Mutations in a nanobody designed against the toxin Doc

The site on the toxin Doc mixes aliphatic and aromatic side chains with charged and polar ones, spread across helices and an adjoining loop. A binder must cover the nonpolar surface while leaving each polar group either a partner or access to water. All structures and outcomes described here come from computation, and none has been measured experimentally.

The target sequence is: MAVEYIEPEQALALITKLGLHVRDEGLLFSALARPPAGMFGVDAYPSFEEKAAALISSLAQNHALFDGNKRISLYLTFIFIELNGFTVTFTNDEAFDLVLAVAQSRMDLTEIAQTIAAHIR

The starting nanobody is: QVQLVESGGGVVQPGRSLRLSCAASGFFLLIYDLGWYRQAPGKQRELVAYIAFVSDSNRYADSVKGRFTISRDNSKNTMYLQMNSLKPEDTAVYYCARGLEFSDEIWYWGQGTQVTVSS

In silico complex, binder last:
């Protein structure tokens, strides 16, 4: 099955629904473009877990919103995962701990992908 | 396993109240919209109420506005439907359901709980 990616319009609508405000649309759209990124027919993020890791790290770290960057990164990434047929099994505490660690740059991409892989089924 | 389990149904007289509960497990509740649907005998399932995951933005069928209230307690993974001023027309099997943001489809349904308003 082809991966279903989040479209810019979907992300903007959710941000509005949350009462949040985009500071830099370019940074937001750049983060959304990371999971499908690649060159010469080769994905930059070949596995699904790597795509999800690229998404959460970019959103949590790019500061595209005035506020709520951690919250939007969590919601969009978990929606991305479930949209593609997986079930997220993080508890609320585990999810917030992940996004905090990611936002603080305490995890590299491989560590993020491994953590995601251990908490989806 | 993904589970949605309804409870709180029963037989009540017109004008009385019931509170339905939907216990959710096996999935990350905080990204799902939740809703109540009902099906009376010989009729199609219809939306009664739903509540968005990110705010308490509620929507109701016209036939229940002002009488029913949907709520969710994310700390308990539970959704509620407070049903006041019940009428015989409210008699149905009530189902809780979940919907993922960015999808128009309801992907999972509970088993249902019977509400009967006798008169």
């Amino acid at each position: 099955m082809a991966v279903e990616y989040i479209e810019p319009e979907q992300a903007l609508a959710l941000i509005t629904k949350l009462g949040l405000h985009v500071r830099d649309e370019g940074l937001l759209f750049s983060a959304l473009a990371r999971p499908p990124a690649g060159m010469f027919g080769v994905d930059a993020y070949p596995s699904f877990e790597e795509k999800a890791a690229a998404l959460i790290s970019s959103l949590a770290q790019n500061h595209a919103l005035f506020d709520g960057n951690k919250r939007i990164s969590l919601y969009l990434t978990f929606i991305f995962i479930e949209l593609n047929g997986f079930t997220v099994t993080f508890t609320n505490d585990e999810a917030f701990d992940l996004v905090l660690a990611v936002a603080q740059s305490r995890m590299d991409l491989t560590e993020i992908a491994q953590t995601i892989a251990a908490h989806i089924r | 396993q993904v589970q949605l389990v309804e409870s709180g149904g029963g037989v009540v007289q017109p004008g009385r109240s019931l509170r339905l509960s939907c216990a959710a497990s096996g999935f990350f509740l905080l990204i799902y919209d939740l809703g109540w649907y009902r099906q009376a005998p010989g009729k199609q399932r219809e939306l009664v109420a739903y509540i968005a995951f990110v705010s308490d933005s509620n929507r109701y069928a016209d036939s229940v506005k002002g009488r029913f209230t949907i709520s969710r307690d994310n700390s308990k993974n539970t959704m509620y439907l407070q049903m006041n001023s019940l009428k015989p027309e409210d008699t149905a099997v009530y189902y809780c359901a979940r919907g993922l943001e960015f999808s128009d489809e309801i992907w999972y349904w509970g088993q249902g709980t019977q509400v009967t308003v006798s008169s």

Residues are numbered sequentially along each chain, without an antibody scheme. Every mutation lies in one of the nanobody's binding loops, CDR1 to CDR3, and each round modifies the best design so far, called the incumbent. The starting nanobody cannot be placed reliably on Doc, so its contacts are unknown.

Round 1 alters aromatic residues in CDR1 and CDR3 with F27Y+F28P+Y32F+F102G. The result is a poorer predicted binder, with no dependable pose to explain why.

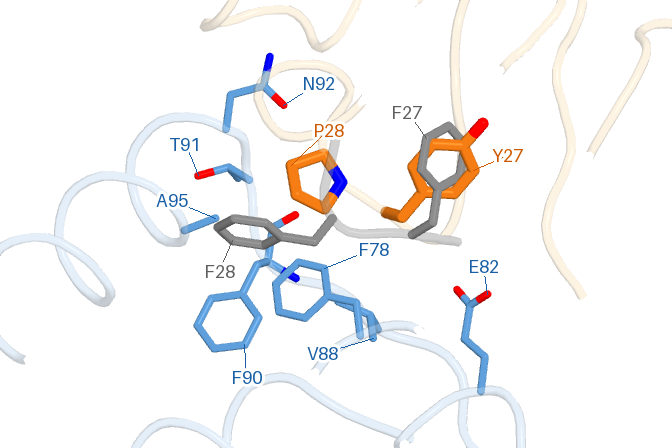
F28P and F27Y near Doc's Phe78, Val88 and Asn92, with the old binder laid onto the new pose, old side chains gray, new ones orange and target residues blue. These views use one predicted model apiece and draw its polar contacts as dashes; the description keeps to bonds found in a majority of the models.

In round 2, F102L+S103I puts two aliphatic side chains next to each other in CDR3. By the model, this variant is less likely to bind than the start, and its placement remains uncertain.

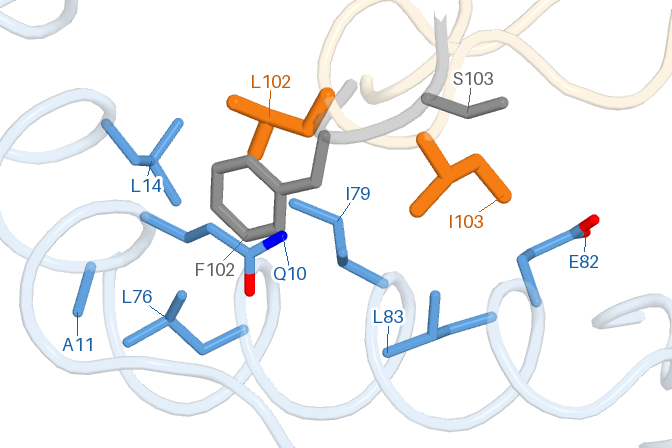
F102L and S103I with Doc's Gln10, Ile79, Glu82 and Leu83.

Round 3, I31R+F53Y, adds a positive charge to CDR1 and a hydroxyl to CDR2. The pair is predicted to be damaging, and no contacts can be assigned.

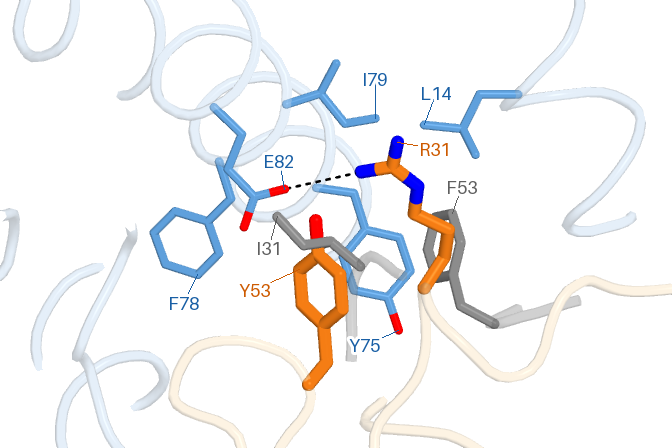
I31R and F53Y with Doc's Leu14, Tyr75, Phe78 and Ile79.

Round 4 removes three aromatic rings and shortens a leucine through F27S+F28L+L100V+F102N. Binding becomes less likely in the model, and the interface is still undefined.

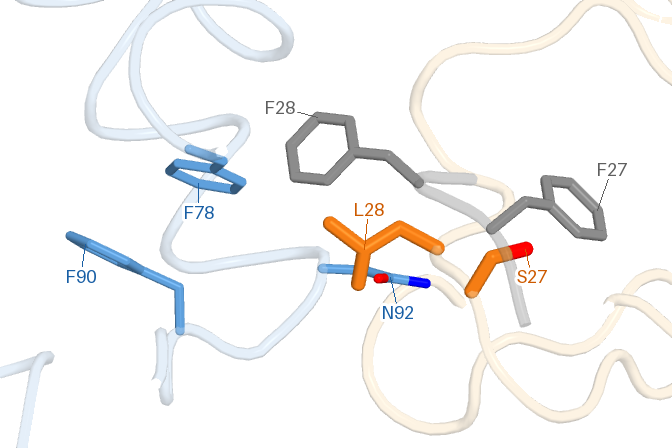
F28L and F27S near Doc's Phe78, Phe90 and Asn92, with the old binder laid onto the new pose.

With L30T+I31Y, round 5 exchanges two aliphatic CDR1 residues for ones bearing hydroxyls. This too gives a poorer predicted binder without a reliable pose.

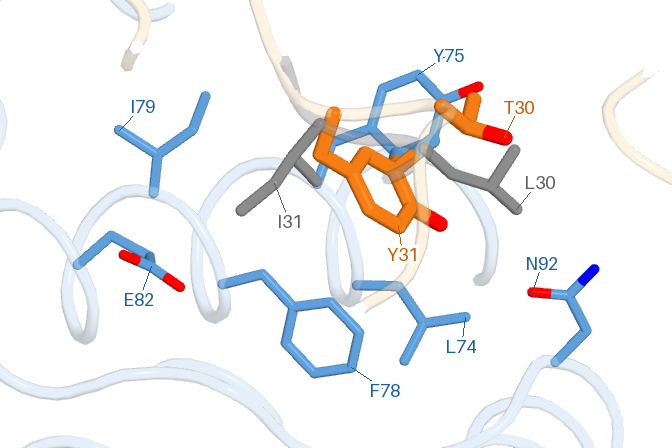
I31Y and L30T with Doc's Tyr75, Phe78 and Asn92.

Round 6 changes CDR1 and CDR3 together through F28T+L30I+L100N+F102L. The set is predicted to be damaging, for reasons the uncertain structure cannot supply.

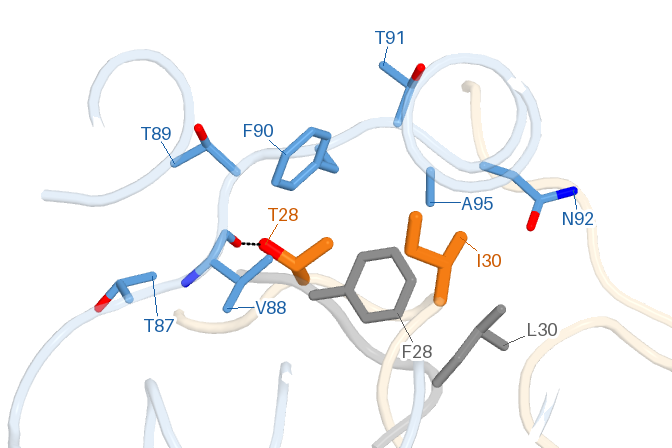
F28T and L30I with Doc's Val88, Phe90 and Asn92.

Round 7 makes the single mutation V54M, placing a longer, more flexible side chain in CDR2. The model rates it less likely to bind and offers no trustworthy contacts. The starting nanobody remains the incumbent.

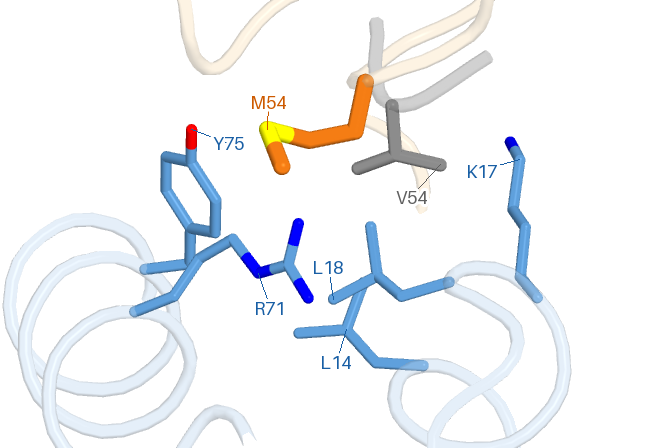
V54M with Doc's Leu14, Lys17 and Leu18.

Round 8 combines mutations in CDR2 and CDR3 as V54P+F102L+S103I+D104N. This is a better predicted binder and becomes the incumbent, now with a defined pose. Pro54 rests against Doc's helical residues Leu14, Lys17 and Leu18. Leu102 meets the target's Ile79, Ile103 lies against its Glu82 and Leu83, and Asn104 makes no lasting contact. Since F102L+S103I alone is unfavorable in round 2, the gain requires V54P, D104N or both. Proline may stiffen CDR2 while presenting a compact nonpolar surface, although its effect is not isolated.

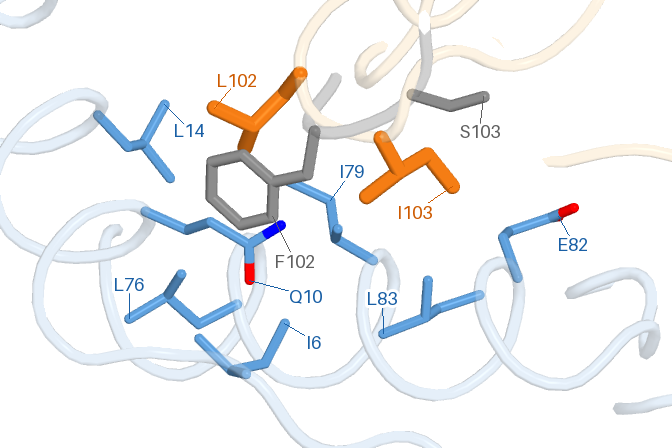
F102L and S103I with Doc's Gln10, Leu14, Ile79, Glu82 and Leu83.

Round 9 introduces S55T+I106E, where Ser55 grazes Doc's Lys17 and Ile106 has no stable partner on the target. The pair is predicted to be advantageous and is carried forward. Thr55 also just brushes Lys17 and Glu106 stays out of contact, so the interface does not explain the gain.

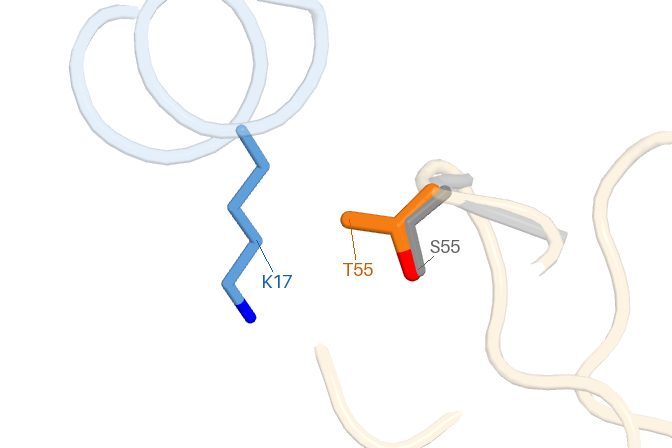
S55T beside Doc's Lys17.

Round 10 tests G26S+F28Y+L102E. Gly26 lightly touches the target loop from Thr87 to Thr89, and Leu102 sits on Doc's Ile79. Phe28 nestles against Doc's Phe78, Val88, Asn92 and Ala95, and its backbone forms a hydrogen bond with that of Val88. The variant is less likely to bind, by the model, and is set aside.

The pose shifts, leaving Tyr28 without a steady contact and Ser26 skimming only Val88. Glu102 now lies against Doc's Ala13 and Lys17, and both it and the binder's Asp33 form salt bridges with that lysine. The binder's Phe27 replaces Leu30 against Doc's Asn92, Ile31 loses Doc's Phe78, and Phe53 moves from Doc's Leu14 to Leu18. A carboxylate is plausibly ill suited to the nonpolar Ile79, though the other mutations may share responsibility. New salt bridges evidently need not compensate for disturbed packing.

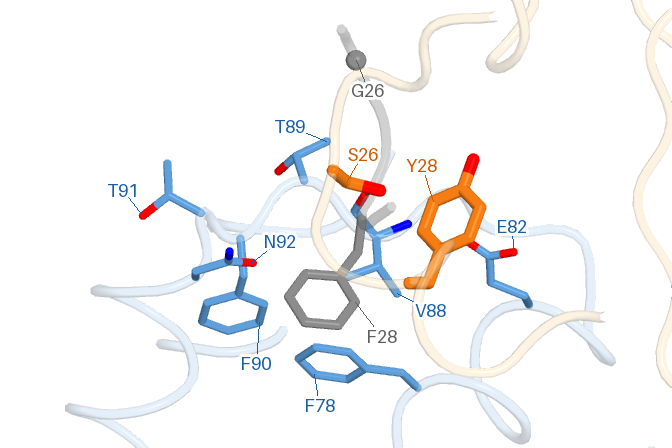
F28Y and G26S with Doc's Phe78, Val88, Thr89 and Asn92.

In round 11, I31G removes the CDR1 side chain that lies against Doc's Tyr75, Phe78 and Ile79. The mutation is predicted to be severely damaging, and the nanobody can no longer be placed with confidence. Glycine probably leaves this hydrophobic helix face uncovered, and it may also loosen the loop.

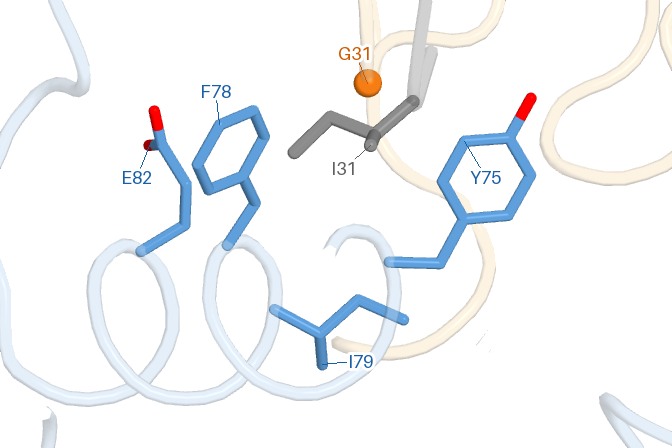
I31G with Doc's Tyr75, Phe78, Ile79 and Glu82.

Round 12 applies F28T+L30I+P54V+N58T. In the incumbent, Phe28 occupies the patch around Doc's Phe78 and Val88, Leu30 touches its Asn92, Pro54 covers its Leu14, Lys17 and Leu18, and Asn58 has no regular contact. The result is a far poorer predicted binder with no reliable pose. Losing the aromatic ring and the proline is a plausible cause, but the four effects cannot be separated.

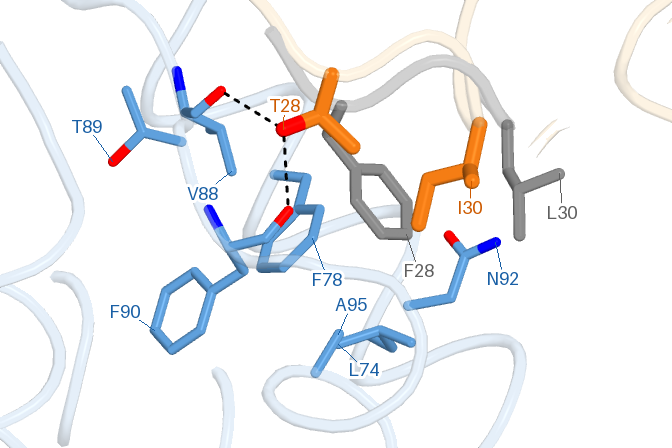
F28T and L30I with Doc's Phe78, Val88, Asn92 and Ala95.

Round 13 makes F28S alone, removing the ring that contacts Doc's Phe78, Val88, Asn92 and Ala95. The model finds this design less likely to bind. Ser28 keeps both the backbone hydrogen bond and the packing with Val88, and adds a hydrogen bond to the backbone of Doc's Phe90, but the other contacts disappear. The ring's broad packing thus appears to be worth more than the added polar bond.

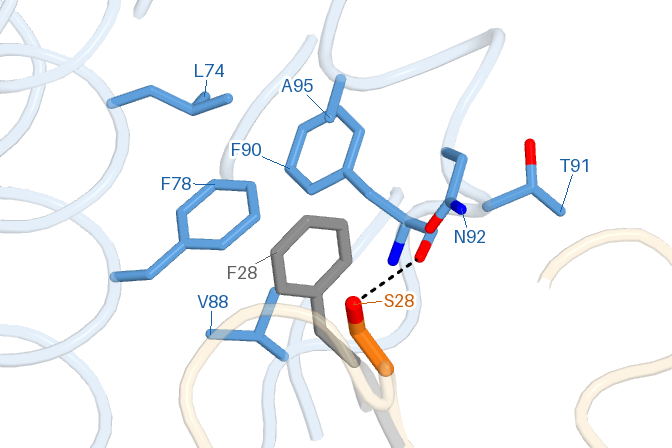
F28S with Doc's Phe78, Val88, Phe90 and Asn92.

Round 14, Y32L+P54M, replaces a tyrosine hydrogen bonded to Doc's Glu82 and the proline seated on its Leu14, Lys17 and Leu18. Binding is predicted to be much less likely, and the pose becomes uncertain. A leucine side chain cannot make that hydrogen bond, and methionine lacks proline's rigidity. Either loss could matter, and methionine at this position is also unfavorable in round 7.

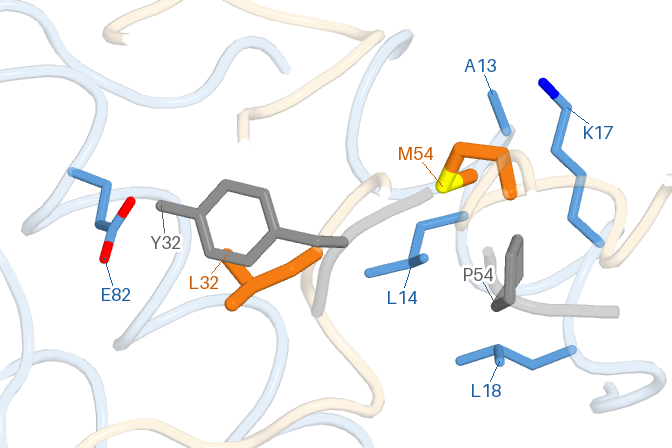
P54M and Y32L with Doc's Leu14, Lys17, Leu18 and Glu82.

Round 15 brings A52E to the incumbent from round 9, at a CDR2 alanine with no persistent target contact. The mutation is predicted to be advantageous and is retained. Glu52 only just reaches Doc's Lys17, while Phe28 gains contact with the target's Thr91. Attraction between opposite charges may contribute, although Glu52 shows no salt bridge.

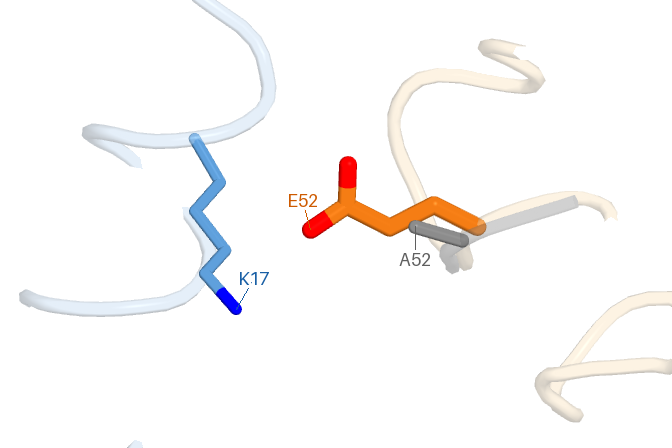
A52E beside Doc's Lys17.

Round 16 makes L29M+G99Y+E105S. Neither Leu29 nor Gly99 consistently touches the target, while Glu105 lies near the similarly charged Glu82 of Doc. The variant is more likely to bind, by the model, and becomes the incumbent. None of the new residues makes a steady target contact. Relief of charge repulsion is a reasonable explanation, though Met29 or Tyr99 could also influence loop shape.

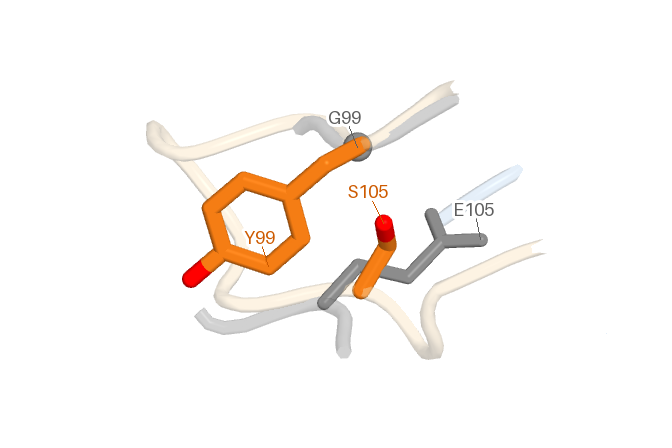
E105S and G99Y, with no target residue close enough to be drawn.

In round 17, S57T adds a methyl group to a CDR2 residue that does not engage Doc. The mutation is predicted to be tolerated, with essentially no change, and the incumbent stands. Thr57 likewise finds no partner, which probably accounts for its neutrality.

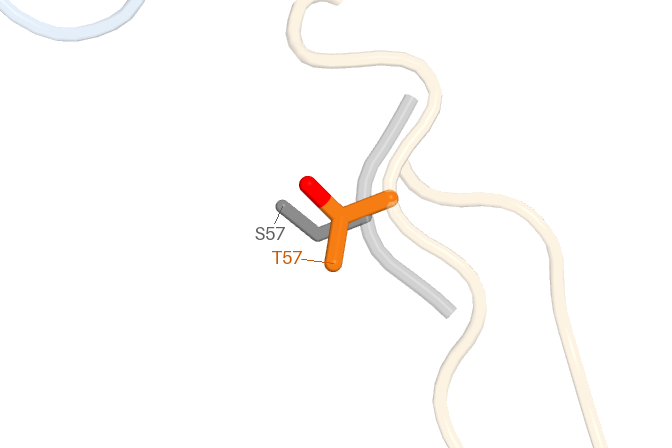
S57T, with no target residue close enough to be drawn.

The best design is therefore that of round 16, carrying L29M+A52E+V54P+S55T+G99Y+F102L+S103I+D104N+E105S+I106E. It is a far better predicted binder than the start, and its interface is modelled with confidence.

Its sequence is: QVQLVESGGGVVQPGRSLRLSCAASGFFMLIYDLGWYRQAPGKQRELVAYIEFPTDSNRYADSVKGRFTISRDNSKNTMYLQMNSLKPEDTAVYYCARYLELINSEWYWGQGTQVTVSS

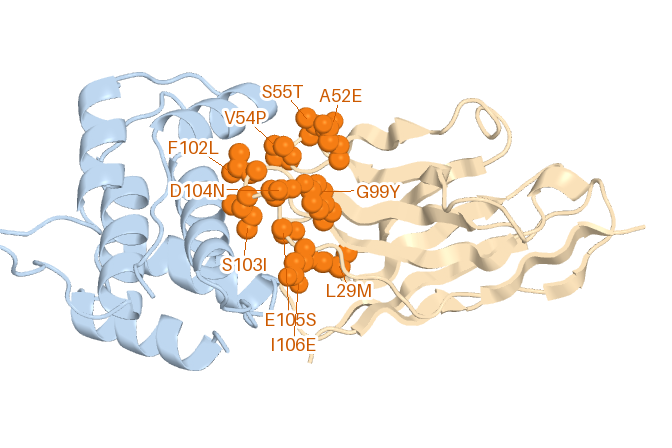
The final complex, with Doc pale blue, the nanobody pale orange and side chains that differ from the start shown as orange spheres.

The predictions favor a largely hydrophobic interface built from all three loops. The clearest evidence is in CDR1, where single mutations support an aromatic ring at position 28, against Doc's Phe78, Val88, Asn92 and Ala95, and an aliphatic side chain at position 31, against its Tyr75, Phe78 and Ile79. Nearby, Leu30 covers the target's Asn92. In CDR2, Phe53 spans Doc's Leu14, Tyr75 and Ile79, while the compact Pro54 fits against its Leu14, Lys17 and Leu18. In CDR3, Leu100 and Leu102 converge on Doc's Ile79, and Ile103 reaches its Glu82 and Leu83. Support for these further choices comes from modelled contacts and combined mutations, so it is less direct.

The favored polar interactions complement this packing. Tyr32 forms a hydrogen bond with Doc's Glu82, Glu101 forms a salt bridge with its Lys17, and the binder's backbone bonds to its Val88 at position 28 and to its Gln10 at position 102. Negative charge appears welcome near Lys17 when the packing is preserved, but is probably best kept away from Glu82 and Ile79. Above all, the predictions argue against stripping away the nonpolar side chains at positions 28 and 31, even where a smaller residue offers a new hydrogen bond.